User: The target is a DUF4031 domain-containing protein from Alphaproteobacteria.

Target sequence: MAVYVDQPLFPFGRMVMCHMWADSLDELHAMADRLGLKRAWFQCPPKASWEHYDVSKGVRAKALAFGAIETDRYGAVYFVAQREGRTEVVERIDRVRQQAAEDALAEQLSQVEASP

Starting minibinder: QSAIERLLEKFRKNPGLSYEEMKEMYINVRLKEYKEEGIDPELSVYILQFRADSFVNLMLRERAEEANQ

Computed backbone of the complex, before any changes:
């Protein structure tokens, strides 16, 4: 089973939300049932552009405790781009992720050098 | 009040806006913010399609729950 969540980066009212999706709809709905989500909250084509649930920070934490896999802010787009064969999008995300990893390493090394 | 809060109020006051109209309005607002944050412009468009789906569907969920009360 592979269910994913991204980062809680989009506000709606007083809540901050993220996406939850999975490798298959059976896996997605099984997690949603376990979390107590209403099936009416499921979003899919043709109205929405992809299959997902929107979940709050609190629900996200429960999903992680139940074994969901955390992704970065690109996780949803990467998943769909791979599925649809959008190699230019996949490659662009790969480059952005690599640059972020290099920046994080440089920052970590800067902090080590500054330690007494 | 943030631009997103003003947008949410606009959606609440204008139930005749289509799903696609609301998505476009959300994307336009957030795209300006993403440019200021330095997020890759081409990826911003893809990311915001997905977040716009979420924002609009949460608005529609709010309306549906109010109609049942």
């Amino acid at each position: 089973m592979a269910v994913y969540v991204d980062q809680p980066l989009f506000p709606f009212g007083r809540m901050v939300m993220c996406h939850m999706w999975a490798d298959s709809l059976d896996e997605l709905h099984a997690m949603a049932d376990r979390l107590g989500l209403k099936r009416a909250w499921f979003q899919c084509p043709p109205k929405a552009s992809w299959e997902h649930y929107d979940v709050s920070k609190g629900v996200r934490a429960k999903a992680l405790a139940f074994g969901a896999i955390e992704t970065d802010r690109y996780g949803a787009v990467y998943f769909v781009a791979q599925r649809e064969g959008r190699t230019e999008v996949v490659e662009r995300i790969d480059r952005v992720r690599q640059q972020a990893a290099e920046d994080a390493l440089a920052e970590q090394l800067s902090q080590v050098e500054a330690s007494p | 009040q943030s631009a997103i809060e003003r947008l949410l109020e606009k959606f609440r006051k204008n139930p005749g806006l289509s799903y696609e109209e609301m998505k476009e309005m959300y994307i336009n607002v957030r795209l300006k913010e993403y440019k200021e944050e330095g997020i890759d412009p081409e990826l911003s468009v893809y990311i915001l399609q997905f977040r716009a789906d979420s924002f609009v569907n949460l608005m529609l969920r709010e309306r549906a729950e109010e109609a049942n009360q």

Reply: All structures and outcomes here are predictions rather than measurements, so real binding may differ.

User: The first trial makes the binder changes Leu8Lys and Ser54Glu. Leu8, in helix 1, touches target Phe12. Ser54, in helix 3, touches target Phe10 and hydrogen-bonds to target His19, His52 and Asp54. What happens?

Reply: Predicted binding is much weaker, so the start remains the running best. Lys8 only grazes the target, while Glu54 bonds to target His19 and Trp50. Charge may suit neither site, but the two effects cannot be separated.

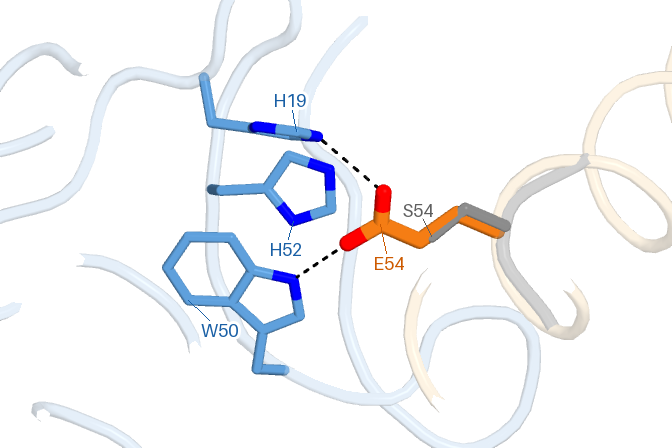
Ser54Glu near target His19, Trp50 and His52, with the old side chain overlaid in gray, the new one orange and target residues blue. In every panel, a dashed line is a polar contact in that particular model; the description keeps to bonds found in a majority of the models.

User: What about Glu42His with Leu43Phe, in helix 3? Glu42 forms a salt bridge with target Arg92, and Leu43 nestles among target Tyr74, Arg92, Ile93 and Val96.

Reply: The pair is predicted to impair binding. His42 makes no lasting contact, and Phe43 misses target Val96. Both the lost charge pairing and the bulkier ring could contribute.

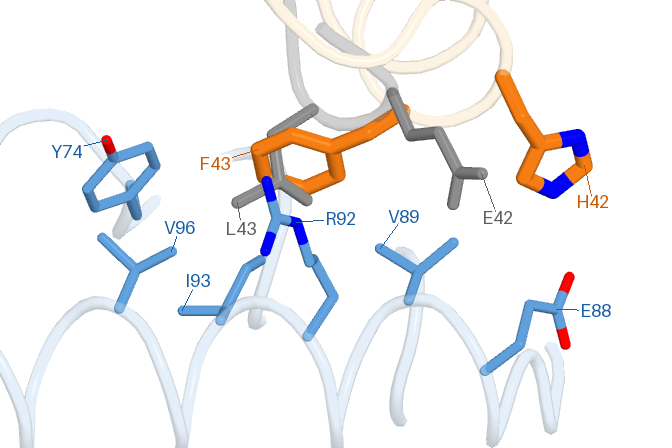
Glu42His and Leu43Phe beside target Tyr74, Arg92, Ile93 and Val96.

User: And Tyr19Phe with Met59Val? Tyr19, in helix 2, rests against target Lys47, and Met59, in helix 3, against target Phe12.

Reply: Predicted binding is stronger, and both changes carry forward. Each residue keeps its partner, while binder Ile39 reaches target Arg73 and binder Asn57 bonds to the backbone of target Lys47. The smaller side chains may let the binder settle better, though neither can be credited alone.

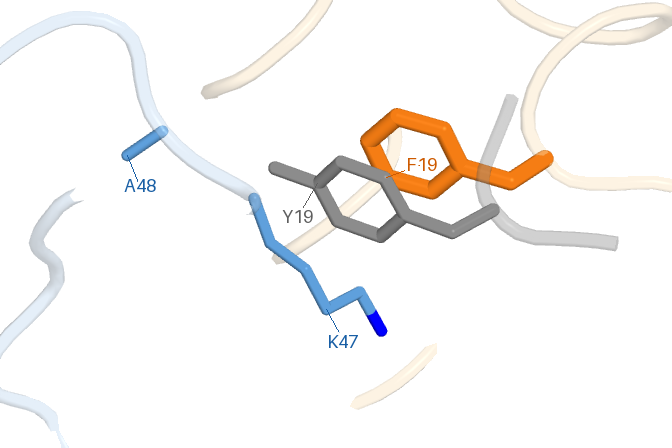
Tyr19Phe next to target Lys47 and Ala48.

User: Next come Ser54Gln and Glu65Trp, in helix 3. In the running best, Ser54 hydrogen-bonds to target His19 and His52, and Glu65 to target Trp41.

Reply: This variant comes out far behind in the prediction. Gln54 bonds to target His19 and Asp54 but not His52, and Trp65 finds no stable partner. Position 54 may have little room for a longer side chain, although the lost Glu65 bond could also matter.

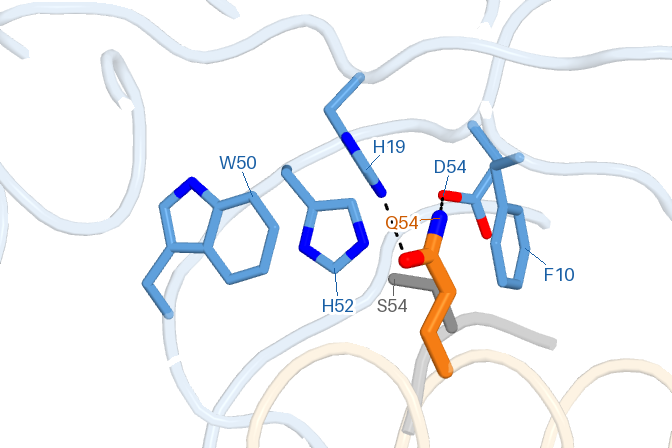
Ser54Gln among target Phe10, His19, His52 and Asp54.

User: How does Phe50Gln fare? This helix 3 ring lies against target Ser49, Trp50, Ala76, Val77 and Val80.

Reply: Predicted binding is reduced. Of those target residues, glutamine retains only Trp50 and Val77. A polar amide probably covers this largely hydrophobic patch poorly.

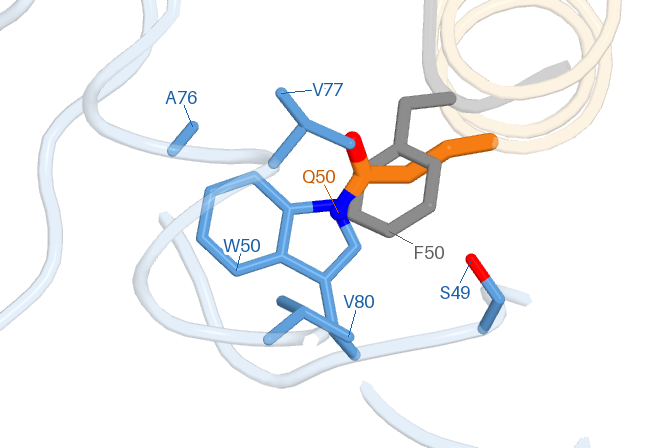
Phe50Gln with target Trp50, Ala76, Val77 and Val80.

User: What of Leu8Trp plus Leu58Phe? Leu8 touches target Phe12, and Leu58, in helix 3, meets target Phe10, Phe12, Met17 and Asp54.

Reply: The combination is inferior by the score. Trp8 still touches target Phe12, but Phe58 shifts to target Met15, and binder Phe55 and Val59 both lose target Phe12. The added bulk seems to disturb this hydrophobic cluster.

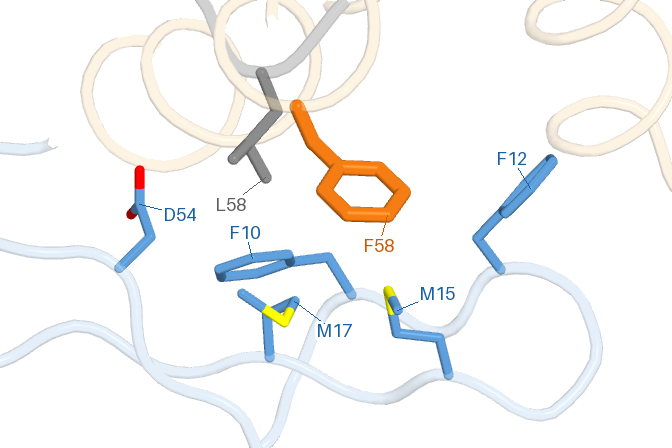
Leu58Phe near target Phe10, Phe12, Met15 and Met17.

User: Consider Leu43Gln with Ile47Val. Leu43 contacts target Tyr74, Arg92, Ile93 and Val96, while Ile47, a helical turn along, contacts target Arg73, Tyr74 and Val77.

Reply: Predicted binding is weaker. Gln43 keeps just target Arg92 and Val96, and Val47 just target Tyr74. Both changes remove hydrophobic surface, which likely loosens the fit against the target's helices.

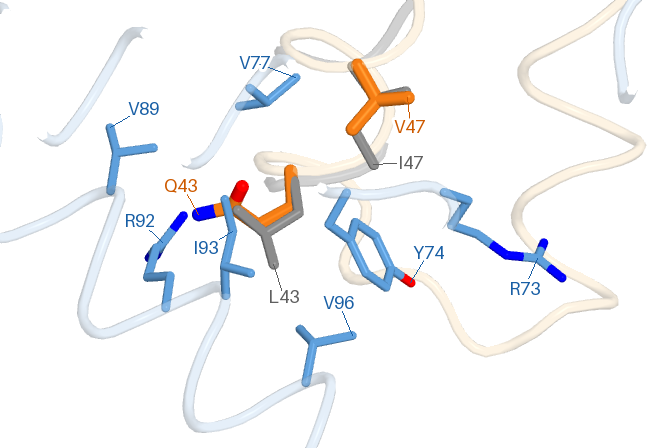
Leu43Gln and Ile47Val facing target Arg73, Tyr74, Arg92 and Val96.

User: What does Phe50Met do where the ring meets target Ser49, Trp50, Ala76, Val77 and Val80?

Reply: Predicted binding is essentially unchanged, and the running best keeps Phe50. Methionine holds on to target Trp50, Ala76 and Val77. Set beside glutamine, this suggests that a sizeable hydrophobic group matters more than aromaticity.

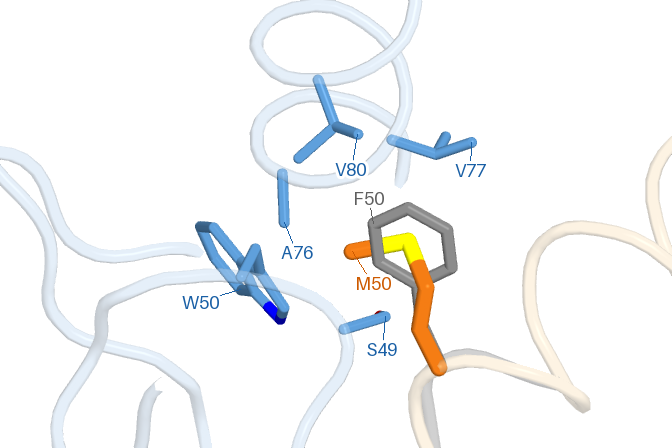
Phe50Met beside target Trp50, Ala76, Val77 and Val80.

User: And Leu43Phe by itself, replacing the leucine among target Tyr74, Arg92, Ile93 and Val96?

Reply: It comes out behind in the prediction. Phe43 loses target Val96, and binder Glu42 loses its salt bridge to target Arg92. The ring is thus unfavorable even without Glu42His, perhaps because its shape unsettles its neighbors.

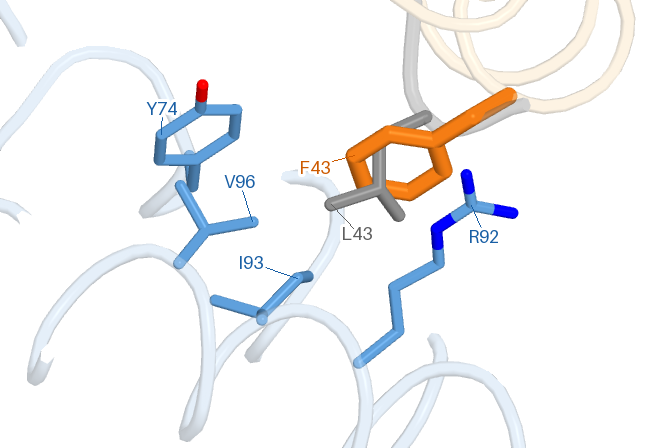
Leu43Phe among target Tyr74, Arg92, Ile93 and Val96.

User: How about Arg51Gln? In the running best, this helix 3 arginine leans on target His19.

Reply: The change is predicted to improve binding and joins the running best. Gln51 lies against target Phe10, binder Arg30 bonds to the backbone of target Leu9, and binder Tyr46 reaches target Arg86, though a few other contacts fade. A shorter, neutral side chain may sit more easily near the positive target Arg73.

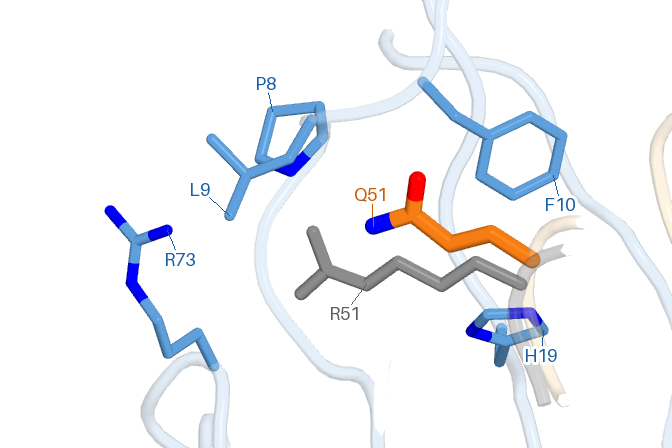
Arg51Gln with target Leu9, Phe10, His19 and Arg73.

User: Now take Ile47Phe and Leu58Arg. Ile47 currently touches target Arg73 and Tyr74, and Leu58 touches target Phe12 and Met17.

Reply: Predicted binding is sharply reduced. Phe47 keeps the same partners, but Arg58 loses target Met17, and the salt bridge from binder Glu37 to target Arg73 disappears. Charge in a hydrophobic cluster, crowding at position 47, or both may be responsible.

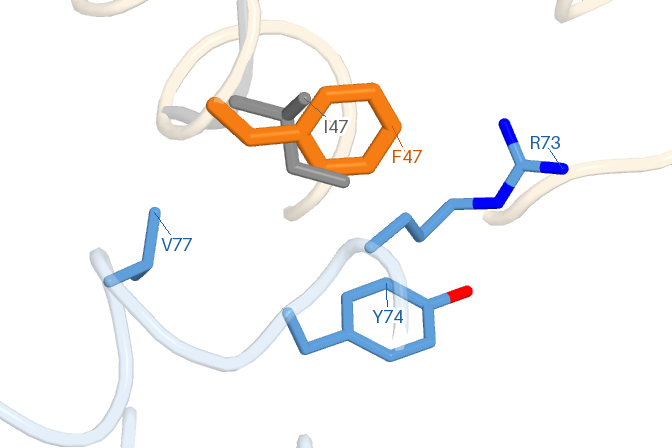
Ile47Phe against target Arg73, Tyr74 and Val77.

User: What follows from Glu37Asp with Tyr46Arg? Glu37, in helix 2, pairs with target Arg73. Tyr46, in helix 3, touches target Val77 and Val89 and hydrogen-bonds to target Arg86.

Reply: By the score, this design is far inferior. Asp37 has no consistent contact, and Arg46 gives up the tyrosine's packing while sitting close to target Arg86. Aspartate may be too short for the bridge, and the arginines probably repel.

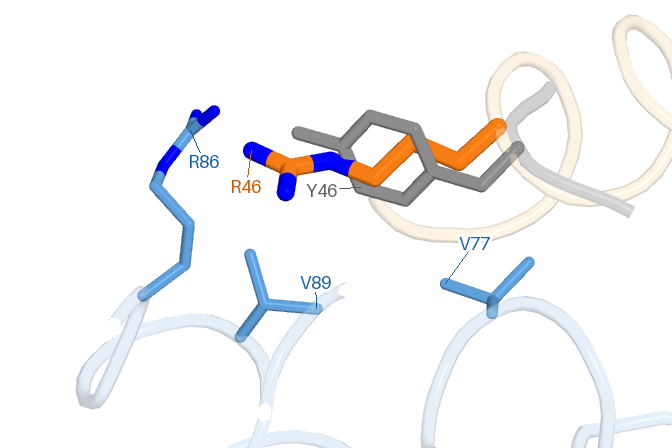
Tyr46Arg near target Val77, Arg86 and Val89.

User: What about Leu43Trp, at the leucine surrounded by target Tyr74, Arg92, Ile93 and Val96?

Reply: Predicted binding is much weaker. Trp43 trades target Val96 for Val89, while binder Ile39, Asp40 and Glu42 lose packing against the target's arginines. The large indole plausibly pushes this stretch out of place.

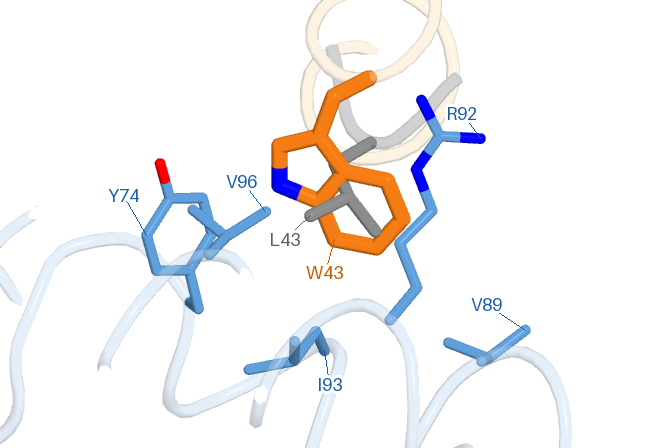
Leu43Trp amid target Tyr74, Val89, Arg92, Ile93 and Val96.

User: And Phe50Thr with Leu58Trp? Phe50 covers target Trp50, Ala76, Val77 and Val80, and Leu58 covers target Phe12 and Met17.

Reply: Together they are predicted to impair binding severely. Thr50 reaches only target Trp50 and Val77, adding a backbone hydrogen bond to the former. Trp58 exchanges target Met17 for Gly13, and binder Leu8 loses target Phe12. One site is probably underfilled and the other overfilled.

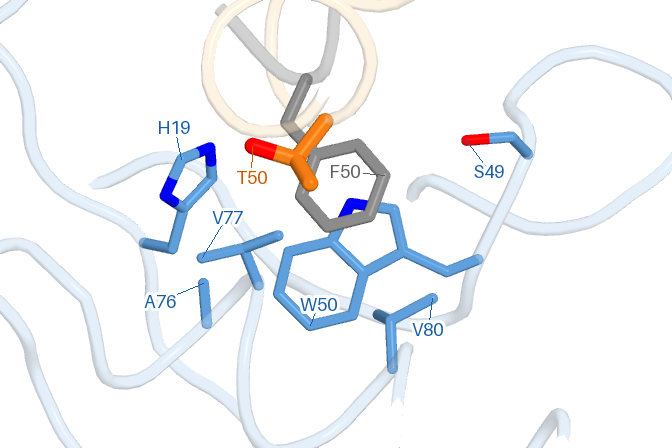
Phe50Thr facing target Trp50, Ala76, Val77 and Val80.

User: Suppose Leu43Phe comes with Arg61Glu. Leu43 has the same neighbors as before, and Arg61, in helix 3, rests on target Trp41.

Reply: The variant falls far behind in the prediction. Phe43 keeps all the leucine's partners this time, and Glu61 bonds to target Gln43 and Lys47. However, binder Asp53 loses target Ala48 and its bond to the backbone of target Ser49. The new pairing may distort the fit along that loop, adding to the phenylalanine's cost.

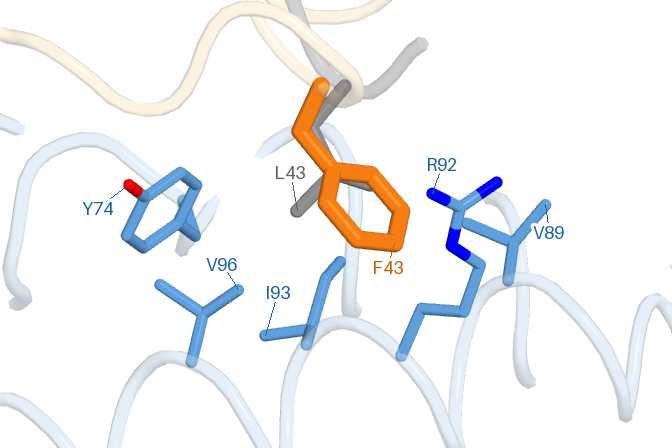
Leu43Phe with target Tyr74, Val89, Arg92, Ile93 and Val96.

User: How do Gln49Glu and Asp53Glu fare, in helix 3? Gln49 has no regular target partner, while Asp53 touches target Ala48 and hydrogen-bonds to the backbone and side chain of target Ser49.

Reply: Predicted binding is improved, and both changes are kept. Glu53 preserves those contacts and adds packing on target Ser49, so its extra length may suit the loop. Glu49 still has no partner, so contacts cannot explain any part it plays.

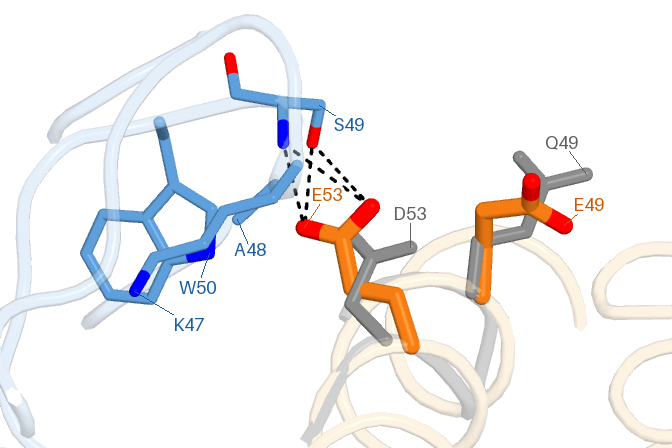
Gln49Glu and Asp53Glu with target Lys47, Ala48, Ser49 and Trp50.

User: Which design is best overall?

Reply: The one carrying Tyr19Phe, Gln49Glu, Arg51Gln, Asp53Glu and Met59Val. Its predicted binding is far stronger than the start's, and its interface is modelled with confidence.

Final sequence: QSAIERLLEKFRKNPGLSFEEMKEMYINVRLKEYKEEGIDPELSVYILEFQAESFVNLVLRERAEEANQ

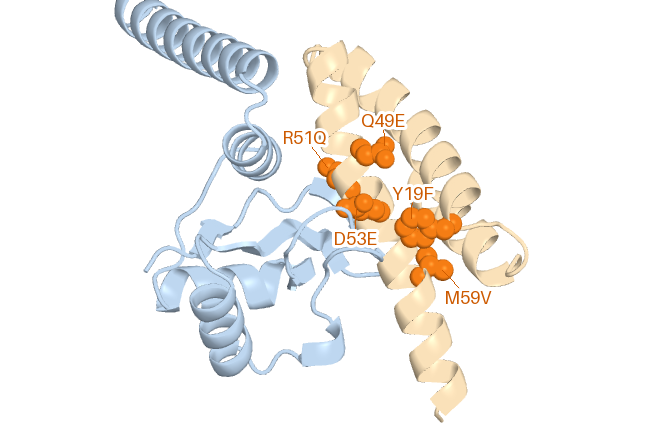
The final complex, with the target pale blue, the binder pale orange and side chains that differ from the start as orange spheres.

User: What does this target want from a binder?

Reply: The predictions favor an interface carried by binder helix 3, with hydrophobic side chains of matched size. Single changes give the clearest evidence: leucine over aromatic rings at 43, phenylalanine or methionine over glutamine at 50, and glutamine over arginine at 51.

Paired changes suggest, less firmly, keeping binder Tyr46 and Ile47 against the target's helices and binder Leu8 and Leu58 around target Phe12. They also point to a small serine at 54 beside the target's histidines, glutamate at 53 by target Ser49, arginine at 61 on target Trp41, and glutamates at 37 and 42 facing target Arg73 and Arg92.

The predictions disfavor oversized rings at the leucine sites, polar or charged groups in the hydrophobic patches, longer side chains at 54, and positive charge beside the target's arginines.